Nanobody variants against a Halomonas elongata enzyme

The target is the putative glutathione-dependent formaldehyde-activating enzyme from Halomonas elongata.

Target sequence: MLLEGSCHCGAVRFRVVSPHPYPFNRCYCSICRKTAGGGGYAINLSGDADTLVVHGAEHTSIYQAEIDGLTSPGERHFCSRCASALWVFDPRWPELVHPFASAIDSDLPRPPERVHLMLENKPDWVEIESREQDRCFAGYPDESIAEWHARLGLEEG

Starting nanobody (VHH), numbered sequentially along the chain: QLQLVETGGGLVKPGGSLRLSCVVSGFTFKSYSMAWVRQAPGKELEWVSSNSSSGSHTLYEDSVRGRFTISTDNAKNTLYLQMSSLKPEDTAVYYCARTPKKWAPFDYWGQGTQVTVSS

Computed backbone of the complex, before any changes:
């Protein structure tokens, strides 16, 4: 599936091909909560890094989180003009790129179940609207984005 | 049995060079992205460099960019790290690791090879 995304101000637009377009996972870690600015979580998609095309790349900036005094190699790309969170690129997984679902303008399919992860980092005021079919994890889930799609027969491509 | 074996470490003076090798067995080497990581005494593991499975993407941590070169020889199932202009802060145990085909922690590591940069 071709994903099309942008920042709010329009200075950055991008496209990426994803075989895994379902916005099913909600990451509640402190980095996602603080950098996304939404209701306490972020949703990462997965795409093929070789297919990423960016317009307005001069208006992007990169944030790398510092954990215990060490800079993480993970790159959080955002618009330098409007602060919209756009995608994560981590050089440890050079073939993948992870757009935030919030940045996607093209239609995304509805996930039949959701995953709530990193709940040990969730502040008390953030409420989880969990459903019967949803799965909850204190830390990392037991399935990758690709494995979740494969298990449910939802791969695009 | 899946194995990764690092060699080529040693003691070297500042400004010197070393080439690390990682010989891989037990999986299809060319199908996986590979990484070098290191651990200095008393410090956390630090990512150094990655090479995509196709060899089209080579990526480096900022402090080693321009000094270190990652490469592969698919015929020998071997990952290399060519290190030049070595500094005392490069002193660490160097590990090769296989990148999983998913966004997940590294699942297989070698035993490591010691690099010591000292006058």
């Amino acid at each position: 599936m071709l994903l099309e995304g942008s920042c709010h101000c329009g200075a950055v637009r991008f496209r990426v091909v994803s075989p895994h377009p379902y916005p099913f996972n909600r990451c509640y870690c402190s980095i996602c909560r603080k950098t996304a600015g939404g209701g306490g979580y972020a949703i990462n998609l997965s795409g093929d890094a070789d297919t990423l095309v960016v317009h307005g790349a001069e208006h992007t900036s990169i944030y790398q989180a510092e954990i215990d005094g060490l800079t993480s190699p993970g790159e959080r790309h955002f618009c330098s003009r409007c602060a919209s969170a756009l995608w994560v690129f981590d050089p440890r997984w050079p073939e993948l790129v992870h757009p935030f679902a919030s940045a996607i303008d093209s239609d995304l399919p509805r996930p039949p179940e959701r995953v709530h992860l990193m709940l040990e980092n969730k502040p008390d005021w953030v409420e989880i609207e969990s459903r019967e079919q949803d799965r909850c994890f204190a830390g990392y889930p037991d399935e990758s984005i690709a494995e979740w799609h494969a298990r449910l027969g939802l791969e695009e491509g | 049995q899946l194995q990764l074996v690092e060699t080529g470490g040693g003691l070297v003076k500042p400004g010197g060079s070393l080439r690390l090798s990682c010989v891989v067995s037990g999986f299809t080497f060319k199908s996986y992205s590979m990484a070098w990581v290191r651990q200095a005494p008393g410090k956390e593991l630090e990512w150094v460099s990655s090479n995509s499975s196709s060899g089209s993407h080579t990526l480096y941590e900022d402090s080693v960019r321009g000094r270190f070169t990652i490469s592969t020889d698919n015929a020998k199932n071997t990952l290399y790290l060519q290190m030049s202009s070595l500094k005392p802060e490069d002193t660490a145990v160097y590990y090769c690791a296989r990148t999983p085909k998913k966004w997940a922690p590294f699942d297989y590591w070698g035993q490591g090879t010691q690099v010591t940069v000292s006058s």

Every structure and binding outcome described here is a computational prediction, and none has been measured.

1. S33G removes a small polar side chain from the binder's CDR1. The starting design has no reliable placement on the target, so the serine's contacts are unknown. Is this variant a gain or a loss for predicted binding? Seemingly neither, and the start remains the best design so far. The glycine backbone hydrogen-bonds to target E95, but that brings no overall benefit.

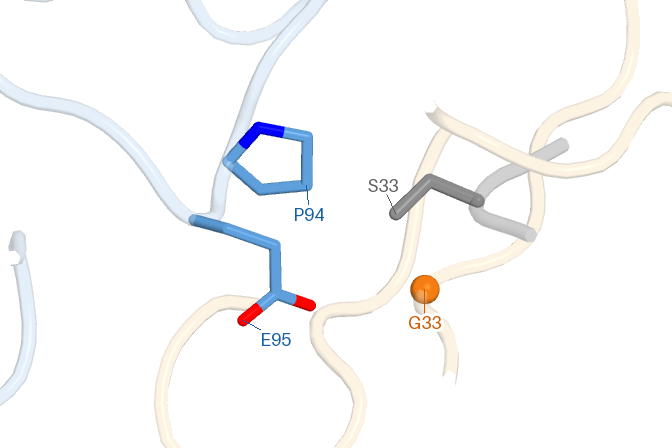
S33G is shown with target P94 and E95, with the old side chain in gray, the new residue in orange and the target's residues in blue. Each close-up shows one of several predicted models, with close polar atoms joined by dashes; a bond that most other predictions lack is treated as absent in the text.

2. K102Q replaces a positively charged lysine in the binder's CDR3, its contacts also unknown, with neutral glutamine. Does the swap improve or worsen modelled binding? It looks neutral and is not kept. The binder's placement is still uncertain, so there are no contacts to interpret.

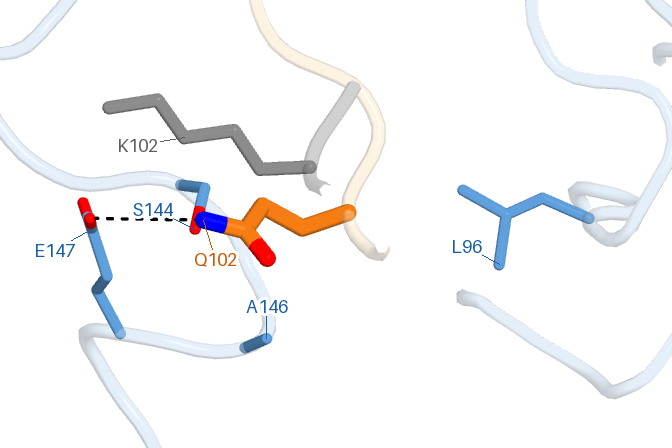
K102Q is shown with target L96, S144, A146 and E147.

3. S33A takes only the hydroxyl off the CDR1 serine, which has no known partner. How would it change the binder's engagement with the target? It strengthens predicted engagement, and this variant becomes the best design so far. The binder now adopts a defined pose, with A33 against target P94. A methyl group probably suits the nonpolar proline ring better than serine's polar tip does, while glycine has no side chain to offer it.

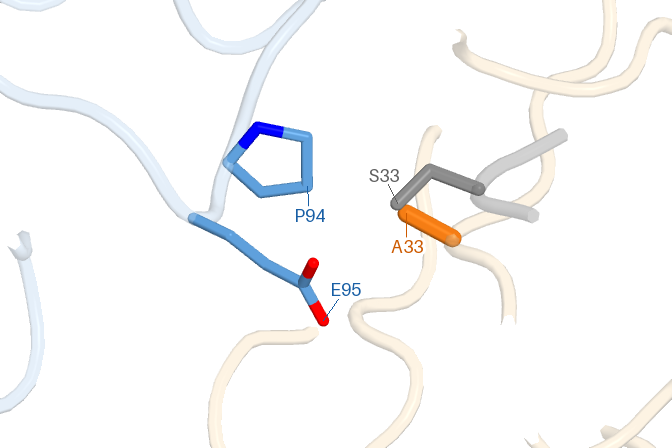
S33A is shown with target P94 and E95.

4. H57N puts asparagine in place of a CDR2 histidine that hydrogen-bonds to target D50. Should we expect the binder to improve? No, expect a steep decline, so H57 stays. The variant can no longer be placed reliably on the target. The shorter asparagine may fail to reach D50, a link on which the design seems to depend at this stage.

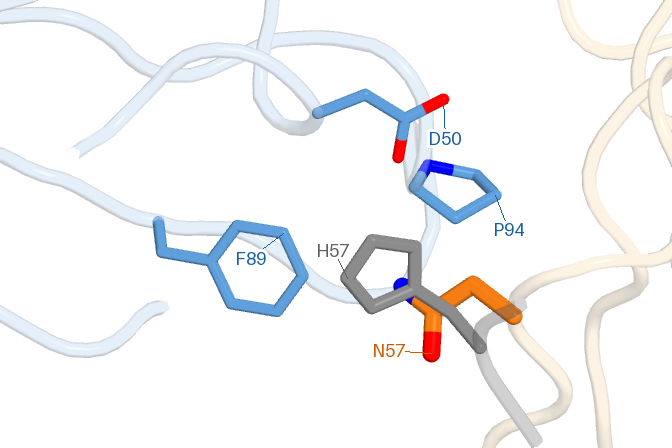
H57N is shown with target D50, F89 and P94.

5. T99L changes a CDR3 threonine that hydrogen-bonds to the backbone of target R92 and rests against target W93. How does the variant compare with the best design so far in predicted affinity? It falls far short and is set aside. No dependable pose emerges. Leucine is longer than threonine and branches farther from the backbone, so it may not fit the space beside W93.

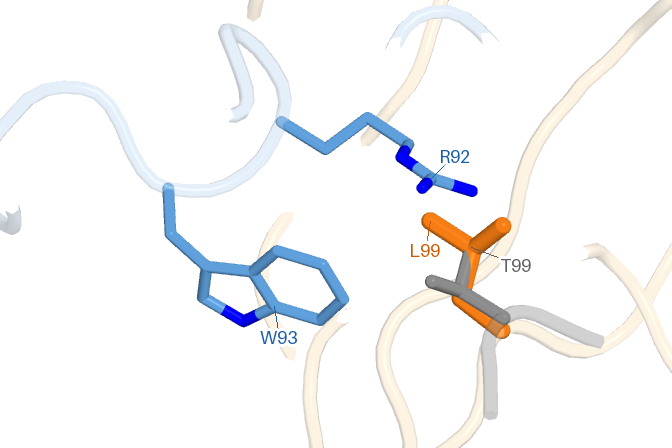
T99L is shown with target R92 and W93, with the old binder laid onto the new pose.

6. T99V replaces that same threonine, the partner of target R92 and W93, with a nonpolar residue of nearly identical shape. Is this a gain or a loss for predicted binding? Seemingly a gain, and V99 joins A33 in the best design so far. Valine gives up the hydrogen bond but stays against W93, which binder F106 now meets too. Binder S50 settles against R92 and moves its hydrogen bond from the backbone of target P91 to that of R92, while binder K102 loses its backbone bond to W93 and its packing against target E147. Taken with leucine, this suggests that a compact shape matters more here than the hydroxyl.

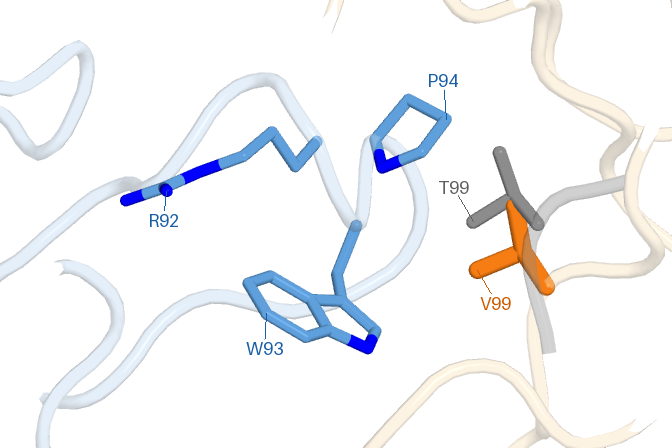
T99V is shown with target R92, W93 and P94.

7. F106Y adds a hydroxyl to a CDR3 ring that lies against target R92 and W93. Does it improve or worsen computed binding? Neither, so F106 stays. The tyrosine keeps contact with R92 and hydrogen-bonds to its backbone, but leaves W93. Binder S50 trades its R92 contacts for a bond to the backbone of target P91, binder S54 bonds to target D50, and binder H57 meets target P94. The gains and losses appear to cancel.

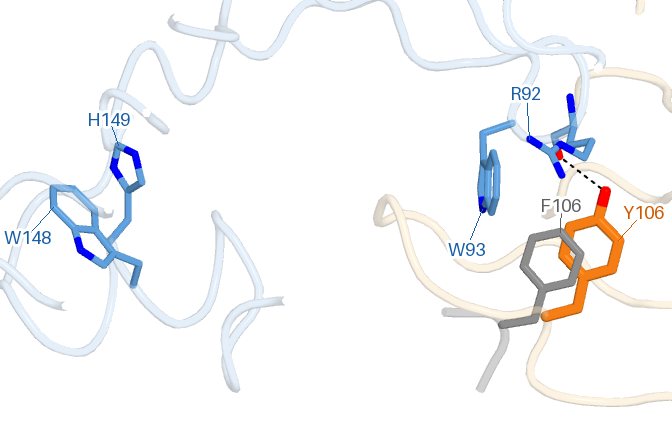
F106Y is shown with target R92, W93, W148 and H149.

8. K102I/P105L alters CDR3, where the lysine only grazes target W93, L96 and E156 and the proline has no consistent partner. How would the pair change engagement? It leaves predicted engagement about the same, and neither swap is kept. I102 lies against target S144, A146 and E147, while L105 finds no lasting contact. Binder W103 reaches target N44, but binder S50 and S52 lose their packing against target R92 and P94, respectively. Contact gained on one side may simply offset contact lost on the other.

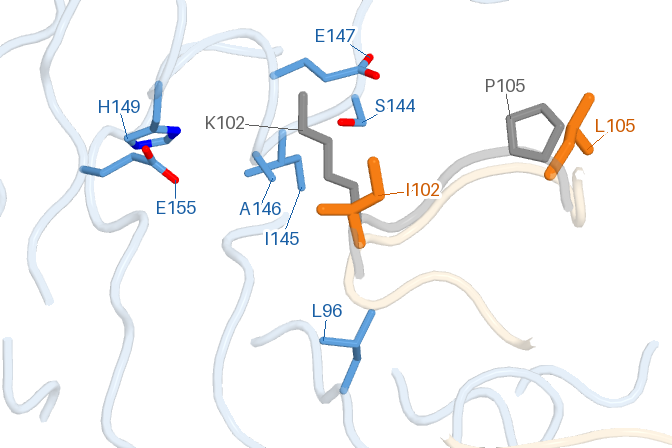
K102I/P105L is shown with target L96, S144, I145, A146, E147, H149 and E155.

9. H57R/L59Y alters CDR2, where the histidine hydrogen-bonds to target D50 and the leucine sits against target F89, P91 and P94. Should we expect the binder to improve? Yes, improvement is expected, and both swaps enter the best design so far. R57 forms a salt bridge with D50 and a hydrogen bond to the P94 backbone. Y59 covers the same patch as leucine did, while binder S52 loses its packing against P94. Arginine's charge plausibly suits the aspartate, and an aromatic ring suits phenylalanine and proline, but the two contributions cannot be separated here.

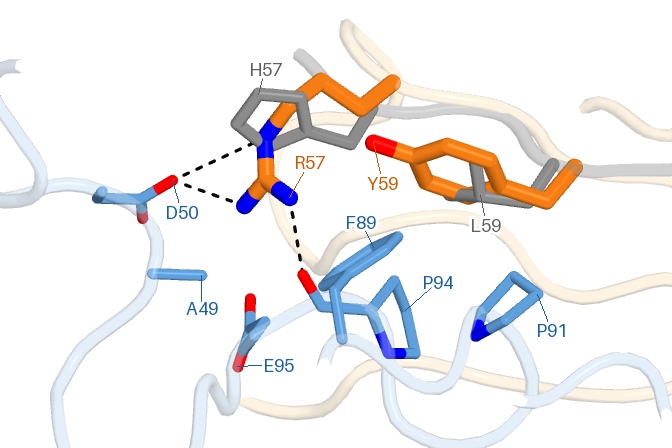
H57R/L59Y is shown with target A49, D50, F89, P91, P94 and E95.

10. K101F/A104K changes a CDR3 lysine that just brushes target L96 and an alanine whose backbone hydrogen-bonds to target W93. How does its predicted affinity compare with that of the best design so far? It falls short, and both swaps are dropped. F101 rests on target S144 and A146, while K104 bonds to the backbone of target D142 and forms a salt bridge with target E147. Binder R57 and V99 add contacts with target E95 and P94, respectively. However, the backbone bond to W93 disappears, binder W103 comes off W93, and binder S50 shifts from target R92 to P91. The new contacts probably cannot make up for those lost at R92 and W93, though neither swap can be blamed alone.

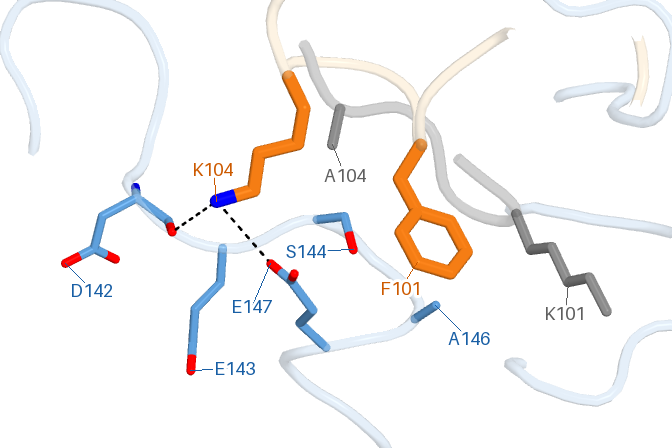
K101F/A104K is shown with target D142, E143, S144, A146 and E147.

11. A33K puts a long, positively charged side chain where the CDR1 alanine nestles against target P94 and E95. Is it a gain or a loss for predicted binding? Seemingly a large loss, so A33 stays. The binder no longer has a trustworthy pose. Lysine could in principle pair with the glutamate, but there is probably too little room for it.

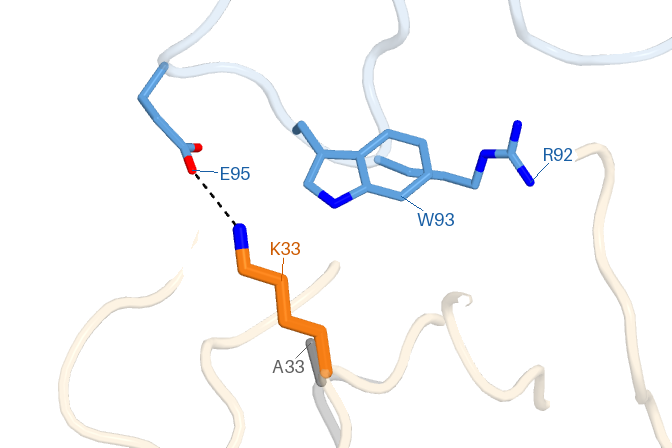
A33K is shown with target R92, W93 and E95, with the old binder laid onto the new pose.

12. N51I/K102D changes a CDR2 asparagine in faint contact with target P94 and the CDR3 lysine, which now skims target W93, L96 and S144. Does the pair improve or worsen modelled binding? It improves it, and both swaps are carried forward. I51 still hardly meets P94. D102 hydrogen-bonds to S144 and fits against both S144 and target A146, although it lies near the like charge of target E147. The short aspartate may suit the serine, and isoleucine may steady CDR2 from within, but neither swap is tested alone.

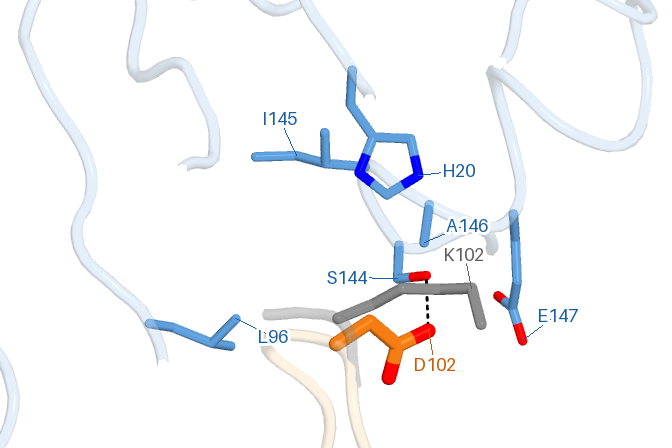
K102D is shown with target H20, L96, S144, I145, A146 and E147.

13. A33F replaces the CDR1 methyl group lying against target P94 and E95 with a large aromatic side chain. How would it change engagement? It greatly weakens predicted engagement, and alanine is retained. F33 touches the same residues, and binder K101 gains a salt bridge with E95. But binder S50 loses its contacts with target R92 and P94, and binder E44 comes near the like charge of target D68. The bulk seems to push the binder out of position, in keeping with the lysine result.

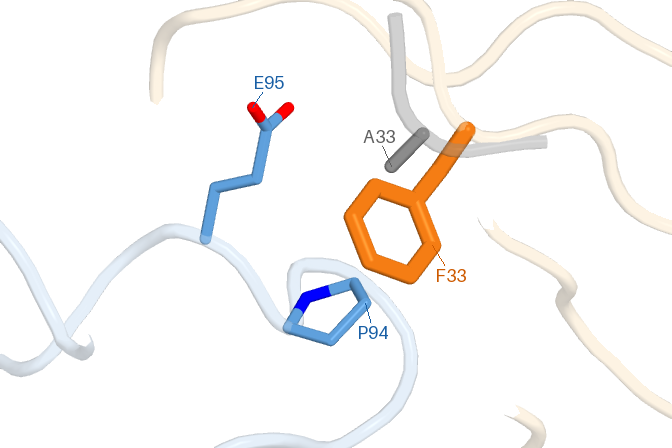
A33F is shown with target P94 and E95.

14. R57N removes the CDR2 arginine that forms a salt bridge with target D50 and bonds to the backbone of target P94. Should we expect the binder to improve? No, expect no meaningful change, and R57 stays. N57 makes only glancing contact with D50, and binder D102 slips off target A146. Asparagine was very costly here in variant 4, so the swaps adopted since may have made the D50 link dispensable. This also hints that Y59 contributed to the gain in variant 9.

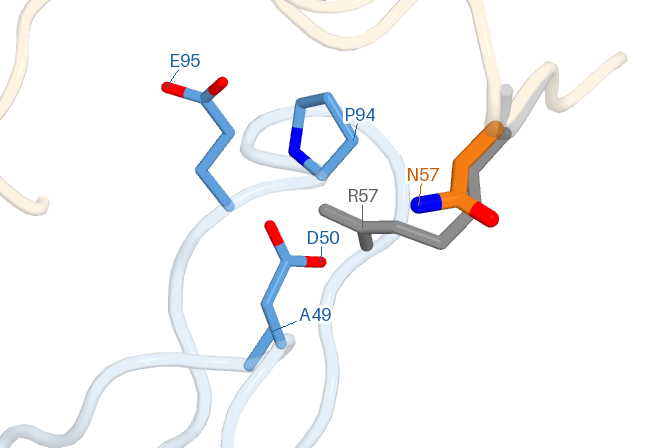
R57N is shown with target A49, D50, P94 and E95.

The best design overall is variant 12, which carries S33A/N51I/H57R/L59Y/T99V/K102D. It is predicted to bind far better than the start, and its interface is modelled with confidence.

Final sequence: QLQLVETGGGLVKPGGSLRLSCVVSGFTFKSYAMAWVRQAPGKELEWVSSISSSGSRTYYEDSVRGRFTISTDNAKNTLYLQMSSLKPEDTAVYYCARVPKDWAPFDYWGQGTQVTVSS

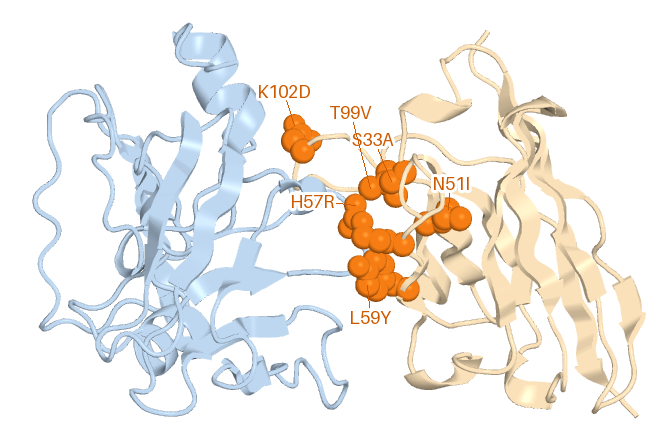
The whole final complex is shown with the target in pale blue, the binder in pale orange and the side chains that differ from the start as orange spheres.

The predictions favor a binder that fits closely around the target loop from P91 to E95, and side-chain size appears critical at binder positions 33 and 99. They favor alanine at 33, against target P94 and E95, and compact, nonpolar valine at 99, against target W93. Around these, the binder's aromatic residues supply broad packing: framework W47 on target P73, P91 and R92; Y59 on target F89, P91 and P94; W103 on target N44, V88, W93 and H98; and F106 on target R92 and W93. Small binder residues add hydrogen bonds, from S50 to the backbone of target R92, from S53 to target E95, and from the A104 backbone to target W93.

Binder positions 57 and 102 allow more choice. Arginine at 57 complements target D50, and asparagine is tolerated there only in the more developed design. Aspartate at 102, beside target S144, is favored together with isoleucine at binder position 51. The predictions argue against long or bulky side chains at 33, leucine at 99, and swaps that gain outlying contacts at the expense of those with target R92 and W93.